User: The target is a DNA-binding HxlR family transcriptional regulator: MSIAIDVVGGKWKLHLMWVLAEGPQRFGQIRRLLTGVSEKVLAENLRHLEAAGVVHREIYPEIPPRVEYSLTPRGEELSEALSALEAWGDKHRDHVLSCELSTA

The starting antibody Fv, numbered sequentially along its heavy (HC) and light (LC) chains, is: VH: QVQLVQSGAEVKKPGASVKVSCKAFGYTFIVFEIHWVRQAPGQGLEWVGWIKASTGKTNYAQKFQGRVTMTRDTSISTAYMELSRLRSDDTAVYYCARAMRITGTLSIWGQGTMVTVSS VL: DIQMTQSPSSVSASVGDRVTIACRASESISIVLNWYQQRPGKAPQLLIYAADLLQSGVPSRFSGSGSGTDFTLTINSLQPEDFATYYCQQGYSDSLTFGGGTKLEIK

Co-folded model of the target and the binder:
């Protein structure tokens, strides 16, 4: 559990997972799709996901070089797990929200 | 290869129902939404609704509320759209499409299913 | 619902021409505007998403621009395969809507 939270935790990593589930994206494309993220924060999050083996960074020899980010097979597995977690949250929304109001 | 394959053409009488299937290949089905879009002959595209493959949650265009039901079977990666109480103006090609989560972008389309409603 | 208005409804042009198609939303949709091409008898195909991002495999003669309520699709140096119908679509709302389409015909 703590490893999974560390991989996807934070404001932007979940959104990155959803963006990259569509297929390979360049840094500028990702930043446009994630409105409000700074270049520094985006680069840090991508680096962390790459280090976790969830994201792959590919450099194509062009002028200028084209850099693309995509999900690895491990990243695709994580994407499926996150969808199942979303389903759990949707199923139990009313109970969870009731408990949060009671215990806050 | 990523693709959506739909069931074959249907001919129906007014008042009947039709159920169109959409089978997904080459990607993890529960990660995405499936949207349904129809096009009457010579007309534009009309959004019918979506289903979230993971939860089965749906959202229908107001025009179809009460007549459309969208379901899915995750074990065979298939989405369904059922339209009831058919009228002649329901004659159209019905498409399924996979949507990007962030932008509602319909990136992958099925080949379409012609539904003809005639007396 | 957010209404999408396309103009013109049709346009006649020649191979090599530059064509611009407009799309206007009834309220701000930020950059969440997609463009599709539909050739006769075929399913629609994604051209541009998020106002100006080209889908993989789409020729660079296609470009998009705009934000808020006013968006454009531009086709530079028309090719024979570009004669088709074009649709805009907003994805900002949970309920999607399409523009009425623009039919691009050979002159």
């Amino acid at each position: 559990m703590s490893i999974a939270i560390d991989v996807v935790g934070g404001k932007w990593k979940l959104h990155l997972m959803w963006v990259l589930a569509e297929g390979p994206q360049r840094f500028g494309q990702i930043r446009r799709l994630l409105t409000g993220v700074s270049e520094k924060v985006l680069a840090e999050n991508l680096r962390h996901l790459e280090a976790a083996g969830v994201v792959h960074r590919e450099i194509y020899p062009e002028i200028p070089p084209r850099v693309e980010y995509s999900l690895t097979p491990r990243g695709e597995e994580l994407s499926e797990a996150l969808s199942a977690l979303e389903a759990w949250g949707d199923k139990h929304r009313d109970h969870v929200l009731s408990c949060e109001l009671s215990t806050a | 290869q990523v693709q959506l394959v739909q069931s074959g053409a249907e001919v129906k009488k007014p008042g009947a129902s039709v159920k169109v299937s959409c089978k997904a290949f080459g990607y993890t089905f529960i990660v995405f939404e499936i949207h349904w879009v129809r096009q009457a002959p010579g007309q534009g595209l009309e959004w019918v609704g979506w289903i979230k493959a993971s939860t089965g949650k749906t959202n229908y265009a107001q025009k179809f509320q009460g007549r459309v039901t969208m379901t899915r079977d995750t074990s065979i990666s298939t989405a369904y759209m059922e339209l009831s109480r058919l009228r002649s103006d329901d004659t159209a090609v019905y498409y399924c499409a996979r949507a990007m989560r962030i932008t509602g972008t319909l990136s992958i389309w099925g080949q379409g299913t012609m539904v003809t409603v005639s007396s | 619902d957010i209404q999408m208005t396309q103009s013109p409804s049709s346009v006649s042009a020649s191979v090599g021409d530059r064509v611009t198609i407009a799309c206007r939303a009834s309220e701000s949709i930020s950059i969440v505007l997609n463009w599709y091409q539909q050739r006769p008898g075929k399913a629609p195909q994604l051209l541009i998403y998020a106002a100006d991002l080209l889908q993989s495999g789409v020729p660079s003669r296609f470009s998009g621009s705009g934000s808020g309520t006013d968006f454009t699709l531009t086709i530079n140096s028309l090719q024979p395969e570009d004669f088709a119908t074009y649709y805009c679509q907003q994805g900002y709302s949970d309920s999607l809507t399409f523009g009425g389409g623009t039919k691009l015909e050979i002159k």

Expert: All structures and binding outcomes here are computed predictions, not measurements.

User: LC D52 forms a salt bridge with target R32. True or false: LC D52Y would outperform the starting design, our first reference.

Expert: False, it is predicted to underperform. No reliable pose emerges, so contacts cannot explain why; the ring may be too bulky here.

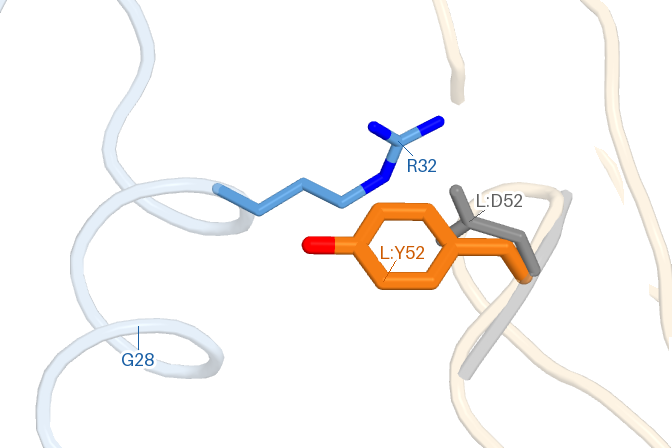
LC D52Y near target G28 and R32, with the old side chain gray, the new one orange and target residues blue. Each close-up shows one of several predicted models, with close polar atoms joined by dashes; the description keeps to bonds found in a majority of the models.

User: HC T28 rests against target E80, and HC S107 hydrogen-bonds to target E22. Which binds more tightly, the reference or a candidate with HC T28S and S107T?

Expert: The candidate, by prediction, and it becomes the reference. HC S28 adds a hydrogen bond to E80, which HC V31 now also touches. HC T107 keeps the E22 bond and adds packing, plausibly through its methyl group. Either mutation could be responsible.

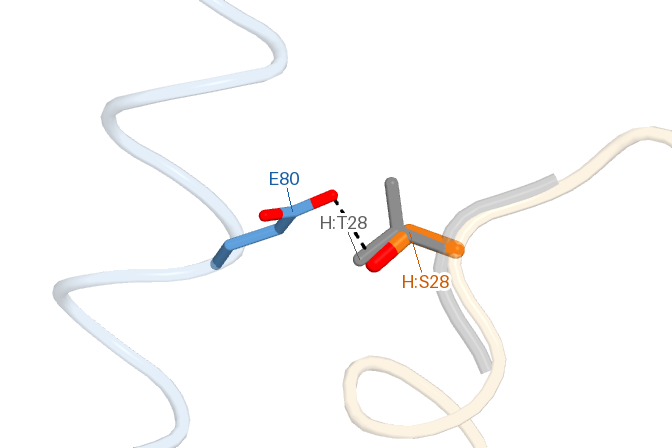
HC T28S with target E80.

User: HC F32 lies against target A21 and E22, and HC T107 bonds to E22. Gain, loss or no change from HC F32V with T107H?

Expert: A large predicted loss, with no dependable pose. Valine may cover too little surface, or histidine may crowd E22.

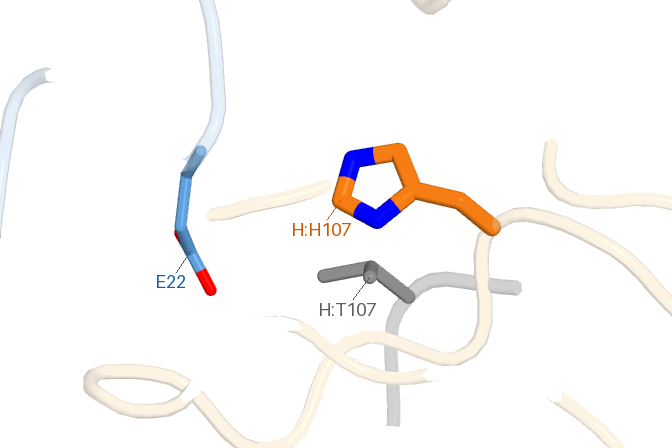
HC T107H with target E22.

User: HC R98 forms a salt bridge with target E22. Does HC R98Y compromise binding?

Expert: Yes, severely in the prediction. The antibody cannot be placed with confidence. Tyrosine has no positive charge, which suggests that the salt bridge is an anchor.

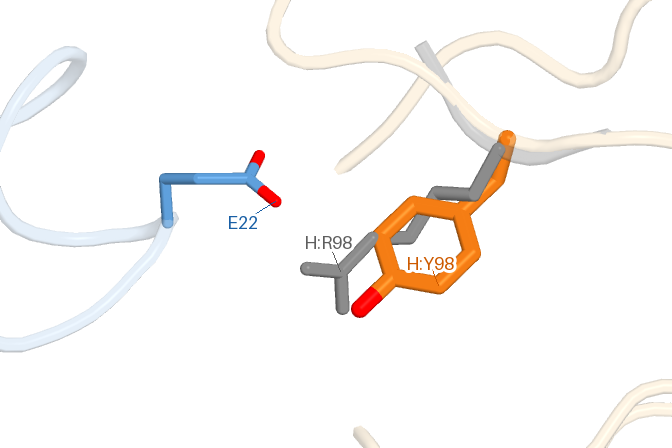
HC R98Y, overlaid on the earlier design's pose, with target E22.

User: LC I31 touches target R32. Would LC I31W make a stronger or weaker binder?

Expert: Neither; predicted binding is comparable, so I31 stays. Tryptophan also touches R32, while HC M100 loses contact with target V19. The extra bulk seems to offer no net benefit.

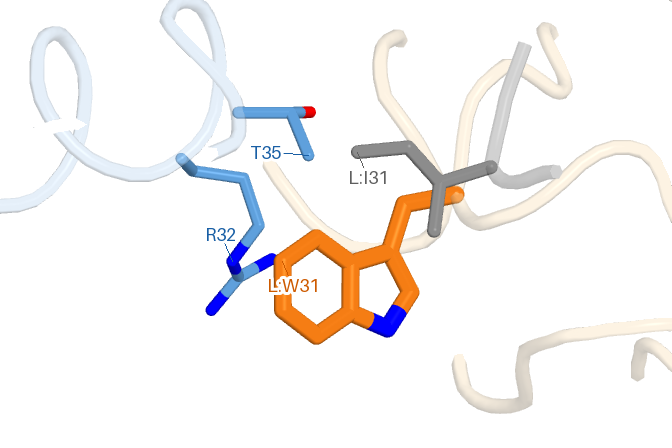
LC I31W with target R32 and T35.

User: HC I30 contacts target E80, and HC R98 pairs with target E22. How does HC I30L with R98Q compare in affinity with the reference?

Expert: It is predicted to fall far short, and its pose is uncertain. Losing the positive charge again is the likely cause, though leucine may contribute.

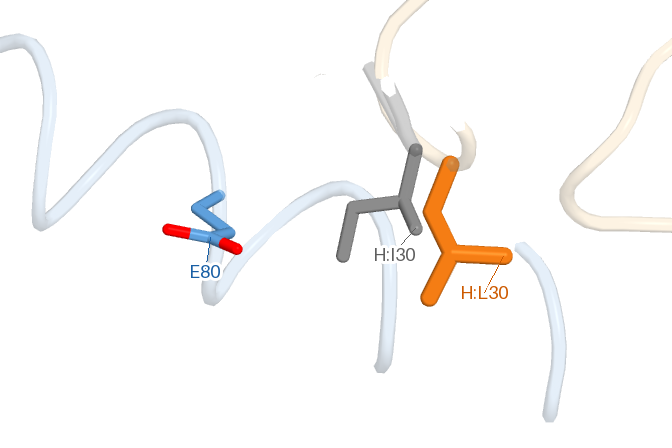
HC I30L with target E80.

User: HC T55 sits against target A87. True or false: HC T55S would outperform the reference.

Expert: True, it is predicted to, and it is carried forward. Serine keeps A87 and both touches and hydrogen-bonds to target D90, while HC K52 gains packing against target E86. Dropping the methyl group may let the hydroxyl approach the carboxylate.

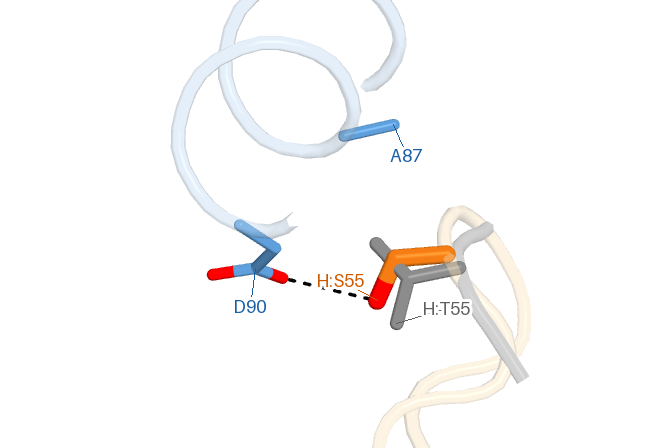
HC T55S with target A87 and D90.

User: LC D52 pairs with target R32, and LC L53 touches target Q29, R32 and L33. Which binds more tightly, the reference or LC D52L with L53I?

Expert: Neither; they look equivalent in the prediction, so the reference stands. LC I53 keeps the same neighbours, and LC L52 touches R32 without a salt bridge, suggesting that this bridge is dispensable.

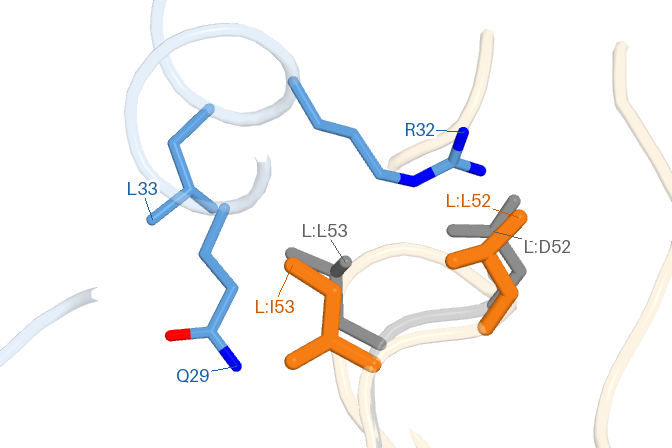
LC D52L and L53I with target Q29, R32 and L33.

User: HC R101 lies against target W18 and pairs with target E86, while LC D52 pairs with target R32. Gain, loss or no change from HC R101K with LC D52N?

Expert: No predicted change, and neither is kept. Lysine preserves both interactions, and asparagine touches and hydrogen-bonds to R32. Similar chemistry apparently suffices.

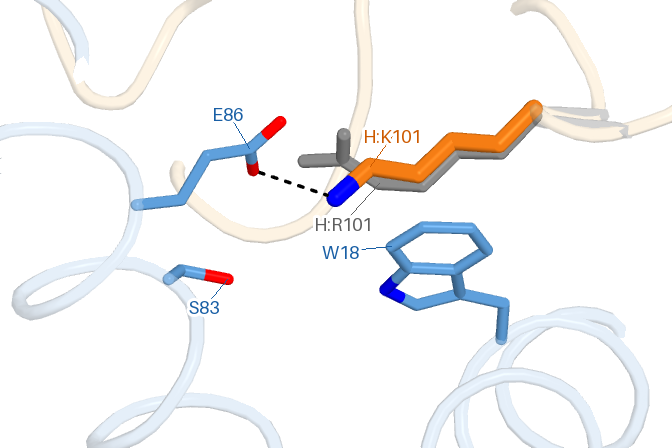
HC R101K with target W18, S83 and E86.

User: HC K57 only grazes target D90, and LC L53 contacts target Q29, R32 and L33. Does HC K57V with LC L53H compromise binding?

Expert: Yes, predicted binding weakens. Valine rests on D90. Histidine keeps Q29 and R32 and bonds to the Q29 backbone, but loses L33. HC M100, I102 and T107 also lose packing against target L33, H15 and E22, respectively. Those losses may outweigh the new bond, though neither mutation can be singled out.

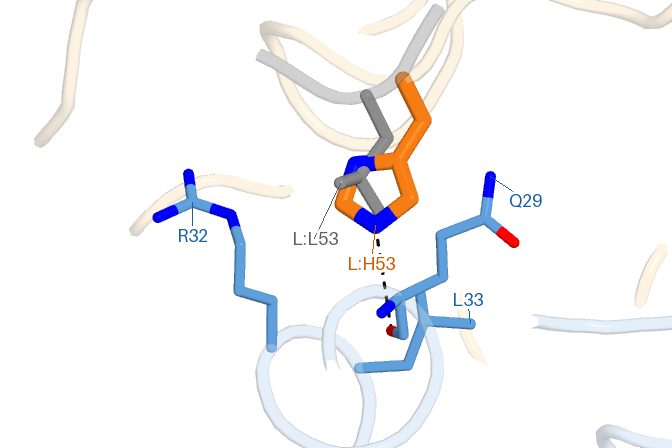
LC L53H with target Q29, R32 and L33.

User: HC F32 covers target A21 and E22, and HC T107 bonds to E22. Would HC F32M with T107Y make a stronger or weaker binder?

Expert: Much weaker, by prediction, with no trustworthy pose. As with the earlier pair here, losing the ring at HC 32 or enlarging HC 107 may spoil the fit around E22.

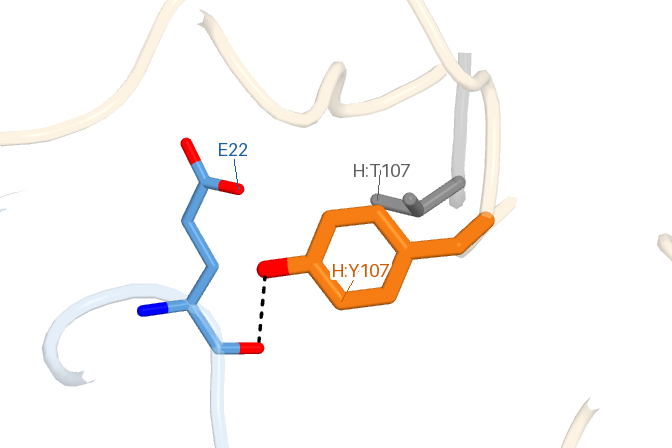
HC T107Y with target E22.

User: How does HC F32W alone, changing the ring that touches target A21 and E22, compare in affinity with the reference?

Expert: Its predicted affinity falls short. Tryptophan keeps both contacts, HC K57 gains target D90, and LC I31 gains target T35. However, HC V31 loses target S79, and LC Y49 loses its hydrogen bond to target Q25. The larger ring may shift the antibody.

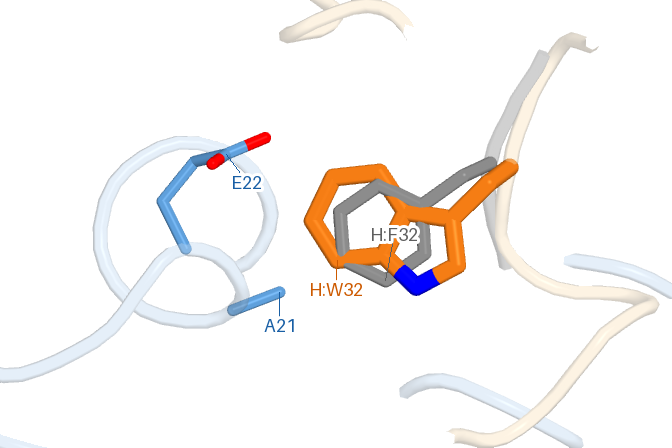
HC F32W with target A21 and E22.

User: HC K52 forms salt bridges with target E86 and D90. True or false: HC K52Y would outperform the reference.

Expert: False, it is expected to underperform. Tyrosine hydrogen-bonds to target S83 and E86, and HC S54 bonds to the S83 backbone. HC I102 reaches target W18, and LC I31 reaches target T35. These additions apparently cannot replace a positive charge between acidic residues.

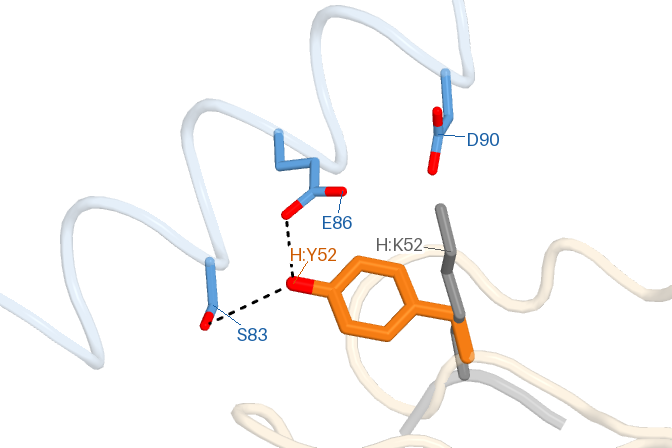
HC K52Y with target S83, E86 and D90.

User: HC I102 touches target H15, while HC G104 has no consistent target contact. Which binds more tightly, the reference or HC I102P with G104N?

Expert: The candidate is predicted to, and it becomes the reference. Proline lies against target W18 instead, and asparagine makes no steady contact. Both restrict backbone freedom and might stabilize the loop, but their contributions cannot be separated.

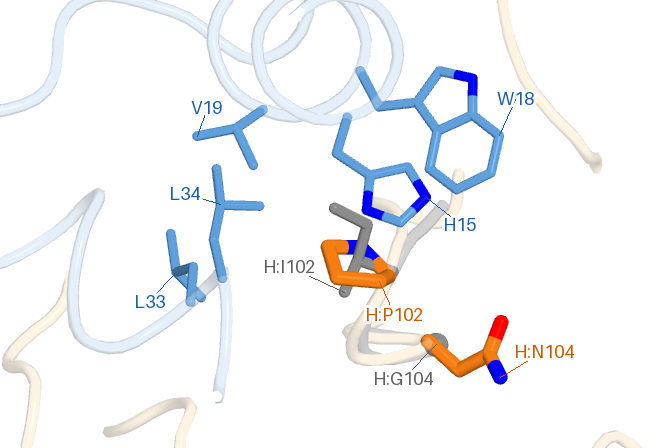
HC I102P and G104N with target H15, W18, V19, L33 and L34.

User: HC S54 touches target S83, and HC R98 pairs with target E22. Gain, loss or no change from HC S54I with R98N?

Expert: A large computed loss, without a reliable pose. Every replacement of R98 removes its charge and fares badly, pointing to the salt bridge and leaving isoleucine's own effect unknown.

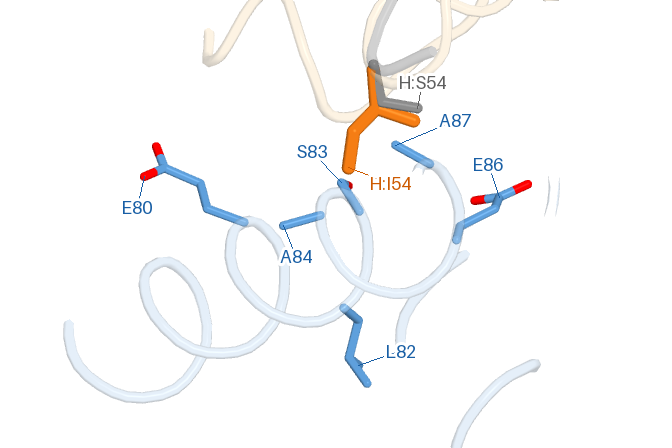
HC S54I, overlaid on the earlier design's pose, with target residues including S83, E86 and A87.

User: HC V31 contacts target S79 and E80, while HC S55 touches target A87 and bonds to target D90. Does HC V31S with S55N compromise binding?

Expert: Yes, predicted binding drops sharply. HC S31 only brushes target S79, E80 and S83. HC N55 keeps A87 and the hydrogen bond but loses packing against D90. HC I30, K52 and P102 lose packing against target S83, E86 and W18, respectively. Either mutation may loosen the fit along the helix.

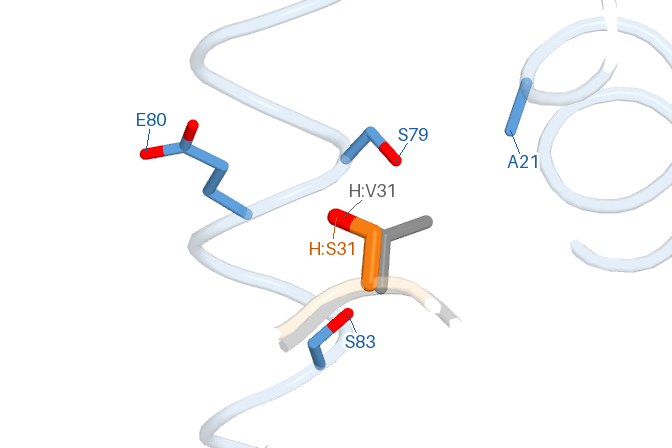
HC V31S with target A21, S79, E80 and S83.

User: Which design is best overall?

Expert: The one carrying HC T28S, T55S, I102P, G104N and S107T. It is predicted to bind far better than the start, with moderate confidence in its interface: VH: QVQLVQSGAEVKKPGASVKVSCKAFGYSFIVFEIHWVRQAPGQGLEWVGWIKASSGKTNYAQKFQGRVTMTRDTSISTAYMELSRLRSDDTAVYYCARAMRPTNTLTIWGQGTMVTVSS VL: DIQMTQSPSSVSASVGDRVTIACRASESISIVLNWYQQRPGKAPQLLIYAADLLQSGVPSRFSGSGSGTDFTLTINSLQPEDFATYYCQQGYSDSLTFGGGTKLEIK

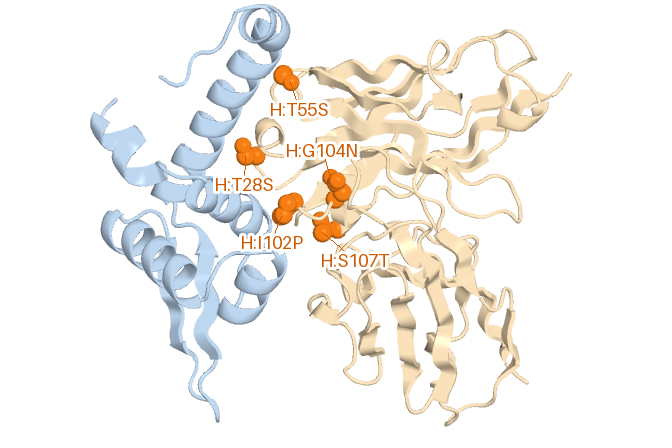
The final complex, with the target pale blue, the binder pale orange and side chains that differ from the start as orange spheres.

User: What does this target want from a binder?

Expert: The predictions favor positive charges facing its acidic helices: above all HC R98 at target E22, then HC K52 at target E86 and D90, with arginine or lysine at HC 101 near E86. They also favor small hydroxyl side chains at HC 28, 55 and 107, bonding to target E80, D90 and E22, respectively.

Nonpolar packing comes from HC V31 against target S79 and E80, HC F32 against target A21 and E22, HC P102 against target W18, and LC L53 against target L33. The light chain is more tolerant around target R32, though tyrosine at LC 52 is disfavored.

The predictions argue against neutralizing HC 98 or 52 and against enlarging HC 32. Bulky residues at HC 107 and polar ones at HC 31 or LC 53 also look risky, although that evidence comes only from paired mutations.